# Mutations at a nanobody interface with pyrroline-5-carboxylate reductase

The target is pyrroline-5-carboxylate reductase from Bacillota, the enzyme that completes proline biosynthesis. The sequence used may represent a single domain.

Target sequence: MAGRILFIGAGAMGGAILRGAVANRLVEPQAVYVLVKTEASAAAWREELNVNAGTELPDIKEISTVVWAVKPQVLPEVLPKLKNLSAGTICLSVAAGITLARLEKAIPQAIWYRAMPNTPVAVGAGLTALTAGTKGNETVTAKLSALFNAIGEAVVCSEVDLERLTAISGSGPGYAFVIMDTLADAGVRLGLTRKVAIKAAAYTLFGAGKMALDTETHPAVLRDQVTSPGGTTIAGIAKMEKEGLRSALQEGVIACYERSLELGKH

Starting nanobody (VHH): QVQLQESGGGLVQAGGSLRLSCTTSGFTEIIAFLSWFRQAPGEEREFVGRIWKKTGDTRYADSVKGRFTISRDNAKNTFYLQMNSLKTEDTAVYYCAAFGPGFRNSYWGQGTQVTVSS

Modelled complex:
Amino acid sequence: MAGRILFIGAGAMGGAILRGAVANRLVEPQAVYVLVKTEASAAAWREELNVNAGTELPDIKEISTVVWAVKPQVLPEVLPKLKNLSAGTICLSVAAGITLARLEKAIPQAIWYRAMPNTPVAVGAGLTALTAGTKGNETVTAKLSALFNAIGEAVVCSEVDLERLTAISGSGPGYAFVIMDTLADAGVRLGLTRKVAIKAAAYTLFGAGKMALDTETHPAVLRDQVTSPGGTTIAGIAKMEKEGLRSALQEGVIACYERSLELGKH
Amino acid sequence: QVQLQESGGGLVQAGGSLRLSCTTSGFTEIIAFLSWFRQAPGEEREFVGRIWKKTGDTRYADSVKGRFTISRDNAKNTFYLQMNSLKTEDTAVYYCAAFGPGFRNSYWGQGTQVTVSS
Repeated sequence: MAGRILFIGAGAMGGAILRGAVANRLVEPQAVYVLVKTEASAAAWREELNVNAGTELPDIKEISTVVWAVKPQVLPEVLPKLKNLSAGTICLSVAAGITLARLEKAIPQAIWYRAMPNTPVAVGAGLTALTAGTKGNETVTAKLSALFNAIGEAVVCSEVDLERLTAISGSGPGYAFVIMDTLADAGVRLGLTRKVAIKAAAYTLFGAGKMALDTETHPAVLRDQVTSPGGTTIAGIAKMEKEGLRSALQEGVIACYERSLELGKH
Repeated sequence: QVQLQESGGGLVQAGGSLRLSCTTSGFTEIIAFLSWFRQAPGEEREFVGRIWKKTGDTRYADSVKGRFTISRDNAKNTFYLQMNSLKTEDTAVYYCAAFGPGFRNSYWGQGTQVTVSS
């Protein structure tokens, strides 16, 4: 990433992106500026990453890329402060629900993108949906994709599909942790220790995900491959389906998506 | 201190193979994974692949998937990058790097040159 990069906010997601970019040497620490609300946070970032962190906006004419990593409720308050960015400055928002149309209206001269990473970026296994605004181009898309490919997988998509993917990959780690805990509880009911049950549940989800990604095989085929006639796996699957597993997952994802649309209307 | 040293770079013909080594010392519980990166002159640094210490799982950039393989030898404290079916665009300085969880703590080798001639 060439030029100077400004992070506006460095909470859980913004901080993960910031650490990933610096640690993977995608940016030089001295080219990184971080704007946070408190001096305590700024000092912590300076100490951890040797970046230019502070509570006041730096000289924006030298900034080539701005990462907007504040919560969606804060973004409208901060956007006007940078209305004078140089034309062609790359602006990347990770704020949920704030549309490209609204971002482009606020700072029309910028090259706007939206990204929706997820919390597994913290272990280098994230999925980030990336979408270009009207001034987007292949060169900028490639640069931003390279950033997210270093901390996971980047998927370039439409803004409509970015919103849909958020309900799967954005909130999906939460669903996965619920499933993991549920499997672990079942293991404890069967007589396993809690520690062993959690490990088994975590490796089961990890291994299934890895098989799907590595083989690029449809999950229904993978499911069929682990079942035998009259076996234990098909008995378990049949019971889970009878109890409504498929509907519970689908309706949960749909509810998450509908909630994100409600939050984005403001 | 965590230290990394790359070796095994050199000149190779297109279609050939090369194995890079990353010898590690001082690896502790704070190290979660190791990555390989490369950088050609005038280009930005590019992620090549990663291995997670605890699980042994690997991930590769699309540009090298199927041609490059990361492995490890715990007895020798060494990680390998096996590069097969090399292309001229694989010419770069190759780096190994180790990271703590959340990309906290990062340690880098000095790099080793790989040159693929046509």

The site comprises target helix residues around R19–N24, E48, V121–V123, K143–I151 and Y203–K210, with loop and strand residues including G124, G152 and E153. Numbering is sequential along each chain and follows no antibody scheme. No binding measurements are involved: every structure and outcome is predicted. Each mutant is built from and compared with the template, the best nanobody so far.

## 1. W52A and G102K

In CDR2, W52 hydrogen-bonds to the backbone of target V123 and rests on G124. In CDR3, G102 shares a backbone hydrogen bond with target A122. Against the target, the pair makes for a worse predicted binder. The mutant cannot be placed reliably. Losing the indole's bond and packing is a plausible cause, although the lysine may contribute.

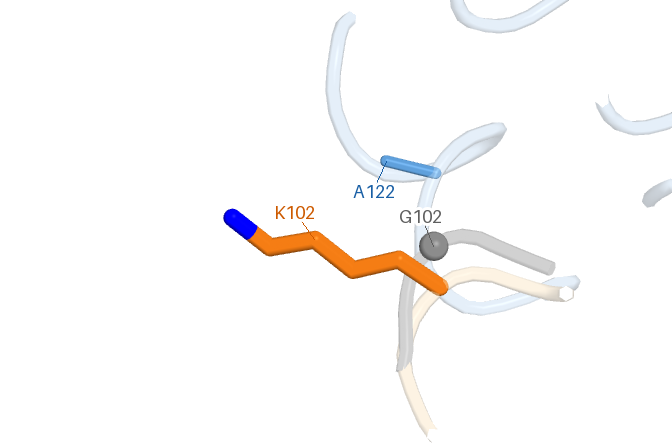
G102K beside target A122, with the old side chain in gray, the new one in orange and target residues in blue. These views use one predicted model apiece and draw its polar contacts as dashes; the text follows the consensus of the predictions, so the two can differ.

## 2. F103W

F103 in CDR3 lies against target G20, A23, N24, G124 and I151. The likely effect of F103W is that predicted binding gets neither stronger nor weaker, so the template stays. Tryptophan keeps those contacts, reaches target R19 and A122, and bonds to the V121 backbone, while binder W52 gains packing on target V123. The site appears to accept a larger ring without rewarding it.

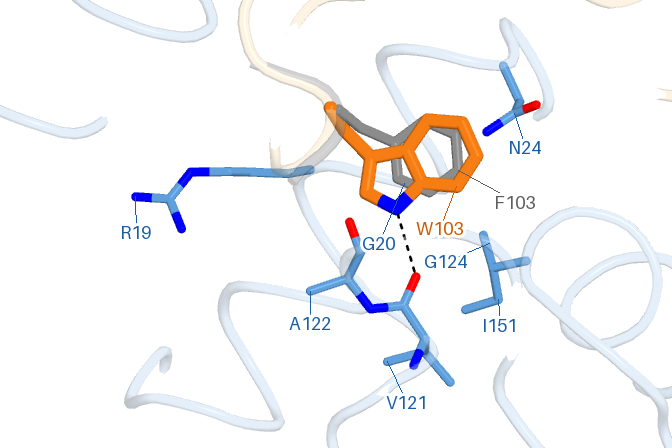
F103W among target R19, G20, N24, V121, A122, G124 and I151.

## 3. R59N

R59 in CDR2 hydrogen-bonds to the backbones of target N149 and G152 and forms a salt bridge with E153. With R59N, predicted affinity is sharply down. No dependable model of the complex emerges. Asparagine is neutral and probably too short to span arginine's three partners.

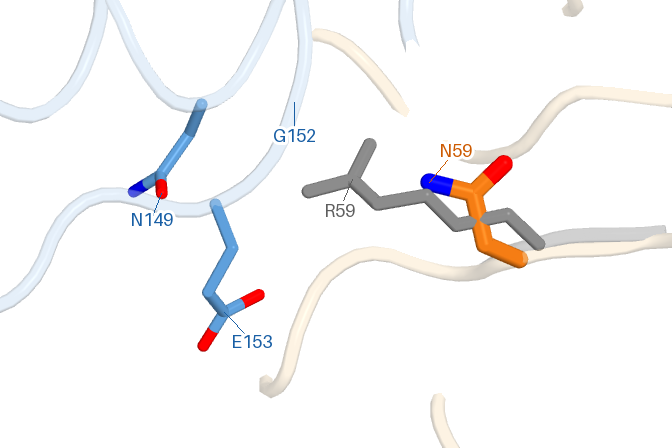
R59N with target N149, G152 and E153.

## 4. G102N and F103Y

Binder G102 supplies the backbone bond to target A122, and binder F103 sits between the target's G20–N24 stretch, G124 and I151. These mutations make for an essentially unchanged binder in the prediction and are not kept. N102 preserves the backbone bond, while Y103 trades target N24 and G124 for R19 and A122. Binder R50 gains a bond to the target G124 backbone, and binder R104 loses its packing on target R19. The gains and losses may cancel.

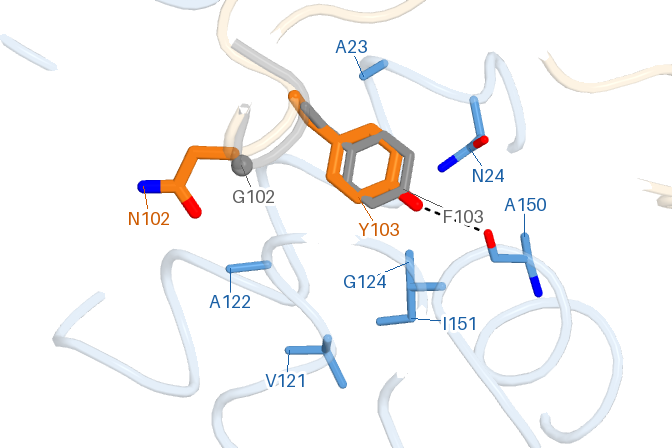
G102N and F103Y near target A23, N24, A122, G124 and I151.

## 5. R50N and R104G

R50 in CDR2 hydrogen-bonds to target N24 and the A150 backbone. R104 in CDR3 forms a salt bridge with target E48 and lies against the like-charged R19. The expected effect of replacing both is that binding gets weaker. The new contacts are uncertain. Neither replacement has arginine's reach or charge, so either could be responsible.

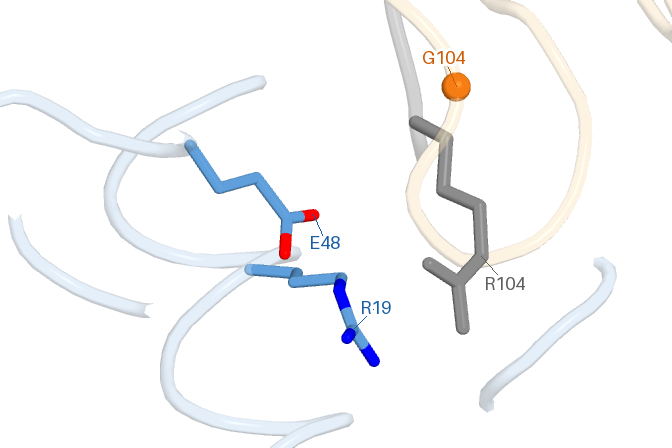
R104G overlaid on the template's pose, with target R19 and E48.

## 6. R50T and F103T

Binder R50 and F103 both meet target N24, the first through a hydrogen bond and the second as part of a broad packing surface. With threonine at both positions, computed affinity falls steeply. The model gives no trustworthy placement. A small branched side chain probably replaces neither the long donor nor the ring.

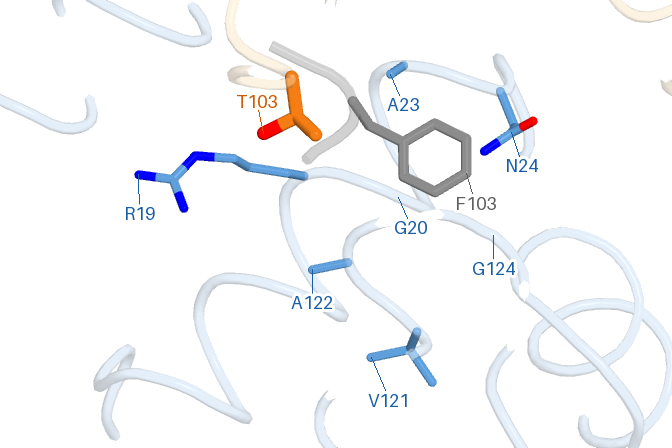
F103T overlaid on the template's pose, near target G20, A23, N24, A122 and G124.

## 7. D57Y and R104D

D57 in CDR2 touches target F206 and forms a salt bridge with K210, while binder R104 pairs with target E48. The two mutations make for a poorer modelled binder. Its binding geometry is unresolved. Aspartate at 104 could repel target E48, but this mutant cannot separate that effect from the tyrosine's.

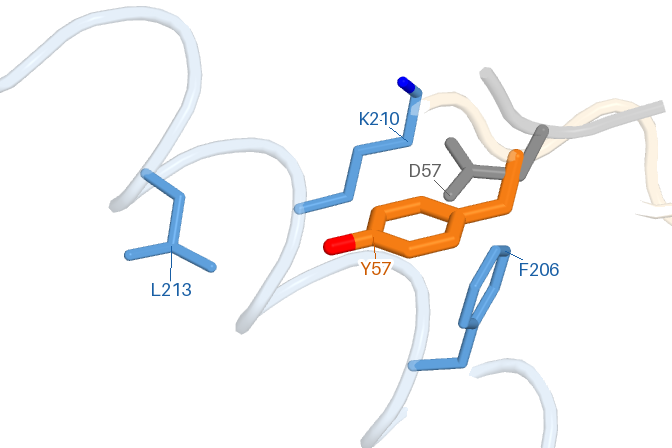
D57Y with target F206, K210 and L213.

## 8. R50W and F103L

Binder R50 links target N24 to the A150 backbone, and binder F103 covers the adjoining surface, including target I151. The likely effect of this pair is that predicted binding gets much weaker. New contacts cannot be assigned with confidence. Tryptophan may fit the polar link poorly, and leucine lacks a flat aromatic face.

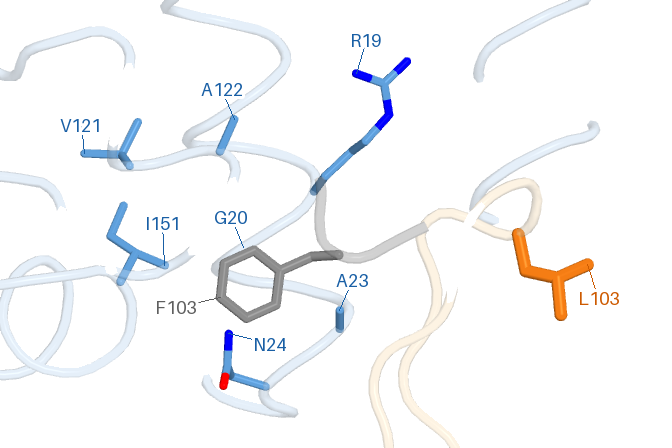
F103L overlaid on the template's pose, near target G20, A23, N24, A122 and I151.

## 9. W52N

Binder W52, which engages the target V123 backbone and G124, now changes alone. Predicted affinity is down, and the starting nanobody remains the template. The mutant has no well-defined placement. Asparagine can donate a hydrogen bond, so the loss suggests that the indole's reach or packing area matters, consistent with mutant 1.

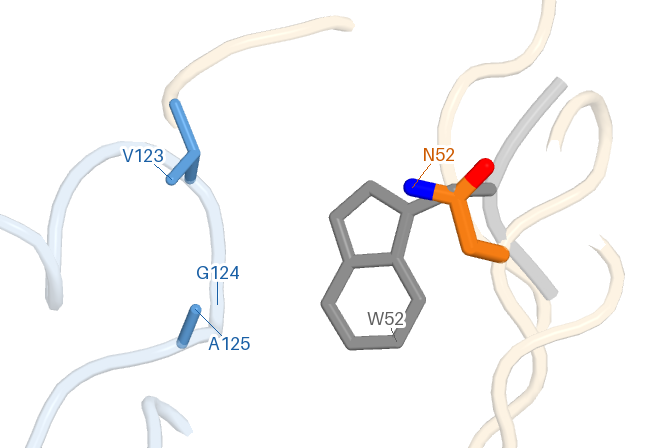
W52N with target V123, G124 and A125.

## 10. D57F and F99Y

Binder D57 contacts target F206 and pairs with K210, while F99 in CDR3 rests on target A23 and N24. Against the target, the pair makes for a far better predicted binder, which becomes the template. F57 gives up the salt bridge but still packs against target F206 and K210. Y99 keeps its packing and adds a hydrogen bond to target N24, while binder G102 loses its backbone bond. A phenyl ring may suit the target's aromatic ring and lysine methylenes, although the new hydroxyl could also explain the gain.

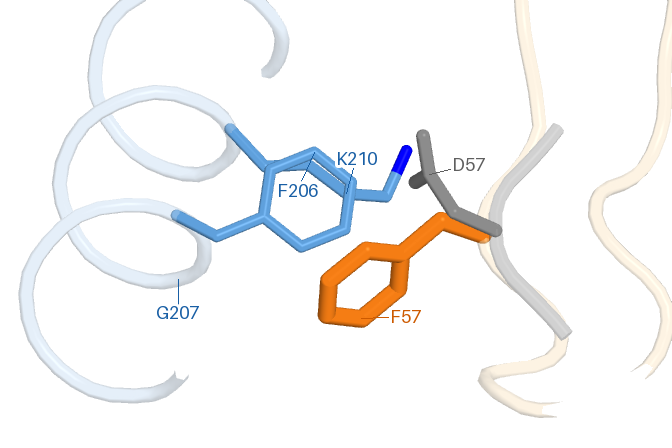
D57F with target F206, G207 and K210.

## 11. R50K and R59Q

Binder R50 bonds to target N24 and A150, and binder R59 to target N149, G152 and E153. Binding is expected to get much weaker with these mutations. K50 bonds to the backbones of target G124 and A150 but misses N24. Q59 retains only the bond to target G152. Arginine's ability to hold several partners at once probably matters at one or both positions.

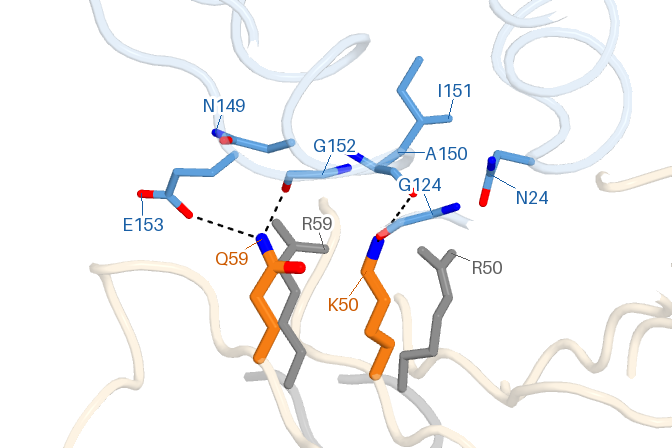
R50K and R59Q with target N24, G124 and N149–E153.

## 12. G102Y

In the template, G102 only grazes target R19 and A122. With G102Y, predicted affinity is up, and the mutation is carried forward. Y102 lies against target A122 and V123, and binder R50 gains a bond to the target G124 backbone. The ring plausibly covers nonpolar surface that glycine leaves open.

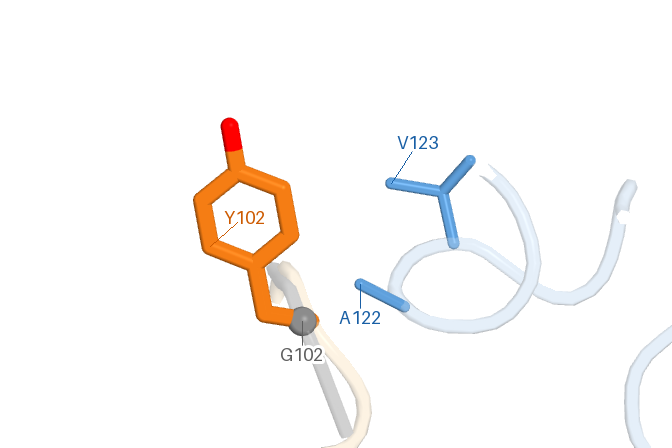
G102Y with target A122 and V123.

## 13. F33M and Y99I

F33 in CDR1 makes marginal contact with target V123, while binder Y99 touches target A23 and hydrogen-bonds to N24. The pair makes for a better modelled binder and becomes the template. M33 remains marginal, and I99 merely brushes target N24. Binder S106 gains a bond to the target A23 backbone, but binder F37, R50 and W52 lose contacts with target A150, G124 and A125, respectively. CDR3 may settle more favorably, though the contacts do not clearly explain the improvement.

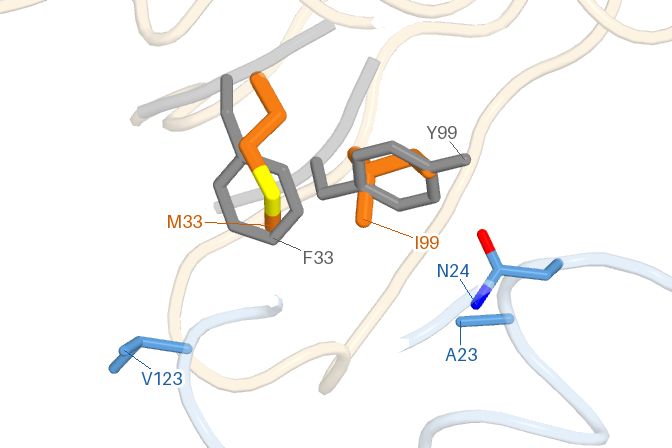
F33M and Y99I with target A23, N24 and V123.

## 14. S106T

S106 in CDR3 sits against target A23 and hydrogen-bonds to its backbone. The computed effect of S106T is that binding gets much weaker. Threonine keeps the packing but loses the bond, perhaps because its extra methyl group turns the hydroxyl away.

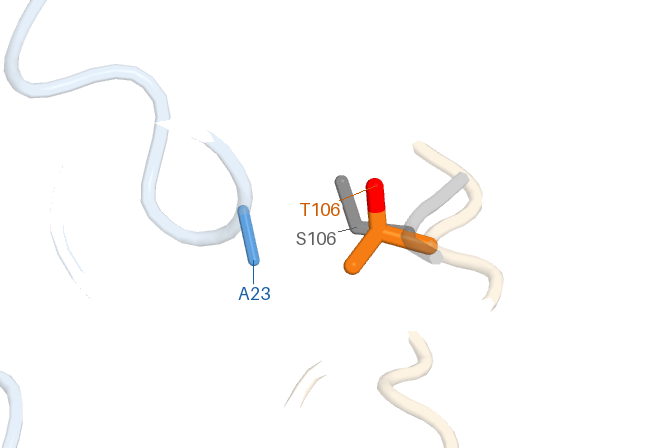
S106T beside target A23.

## 15. I99P and S106A

Binder I99 lightly touches target N24, and binder S106 bonds to target A23. With both mutated, predicted affinity drops sharply. P99 has no persistent target contact, and A106 touches target A23 without the bond. Binder W52 regains packing on target A125. The missing hydroxyl is a likely cause, in line with mutant 14, but proline may also distort CDR3.

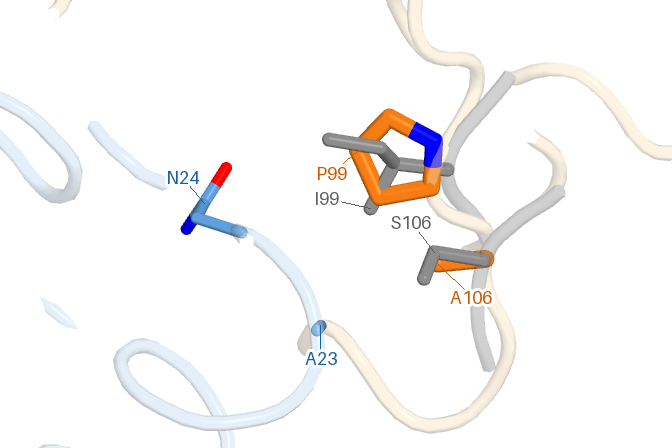
I99P and S106A with target A23 and N24.

## The best design and what the target favors

Mutant 13 is the best design overall. It carries F33M, D57F, F99I and G102Y relative to the start and is predicted to bind far better, with a confidently modelled interface.

Final nanobody: QVQLQESGGGLVQAGGSLRLSCTTSGFTEIIAMLSWFRQAPGEEREFVGRIWKKTGFTRYADSVKGRFTISRDNAKNTFYLQMNSLKTEDTAVYYCAAIGPYFRNSYWGQGTQVTVSS

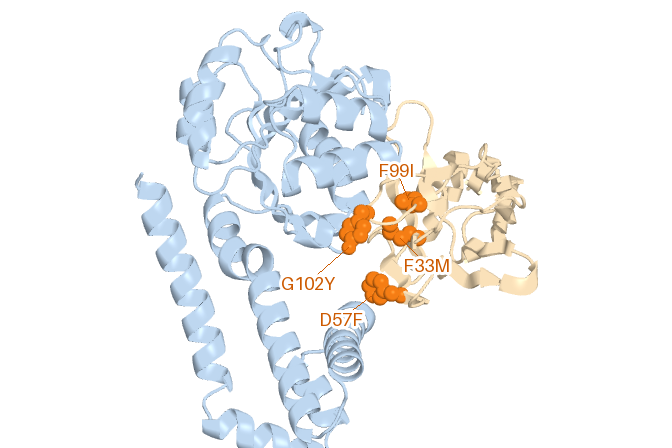
The final complex, with the target in pale blue, the binder in pale orange and side chains that differ from the start as orange spheres.

The predictions favor a binder that hydrogen-bonds to the target's backbone. Arginines at 50 and 59 address target N149, A150 and G152 while also engaging N24 and E153. Tryptophan at 52 bonds to target V123, and serine at 106 to target A23. Framework residues F37, F47 and W108 add packing but are untested.

Aromatic rings are favored around these bonds: phenylalanine at 57 against target F206 and K210, tyrosine at 102 against target A122 and V123, and phenylalanine at 103, where larger rings bring no evident gain. Methionine at 33 and isoleucine at 99 are supported only as a pair, and the evidence for F57 likewise comes from a double mutant.

The predictions disfavor shortening binder W52 or R59 and branching S106. Double mutants also argue against replacing binder R50 or R104, removing the ring at 103, or combining proline at 99 with alanine at 106.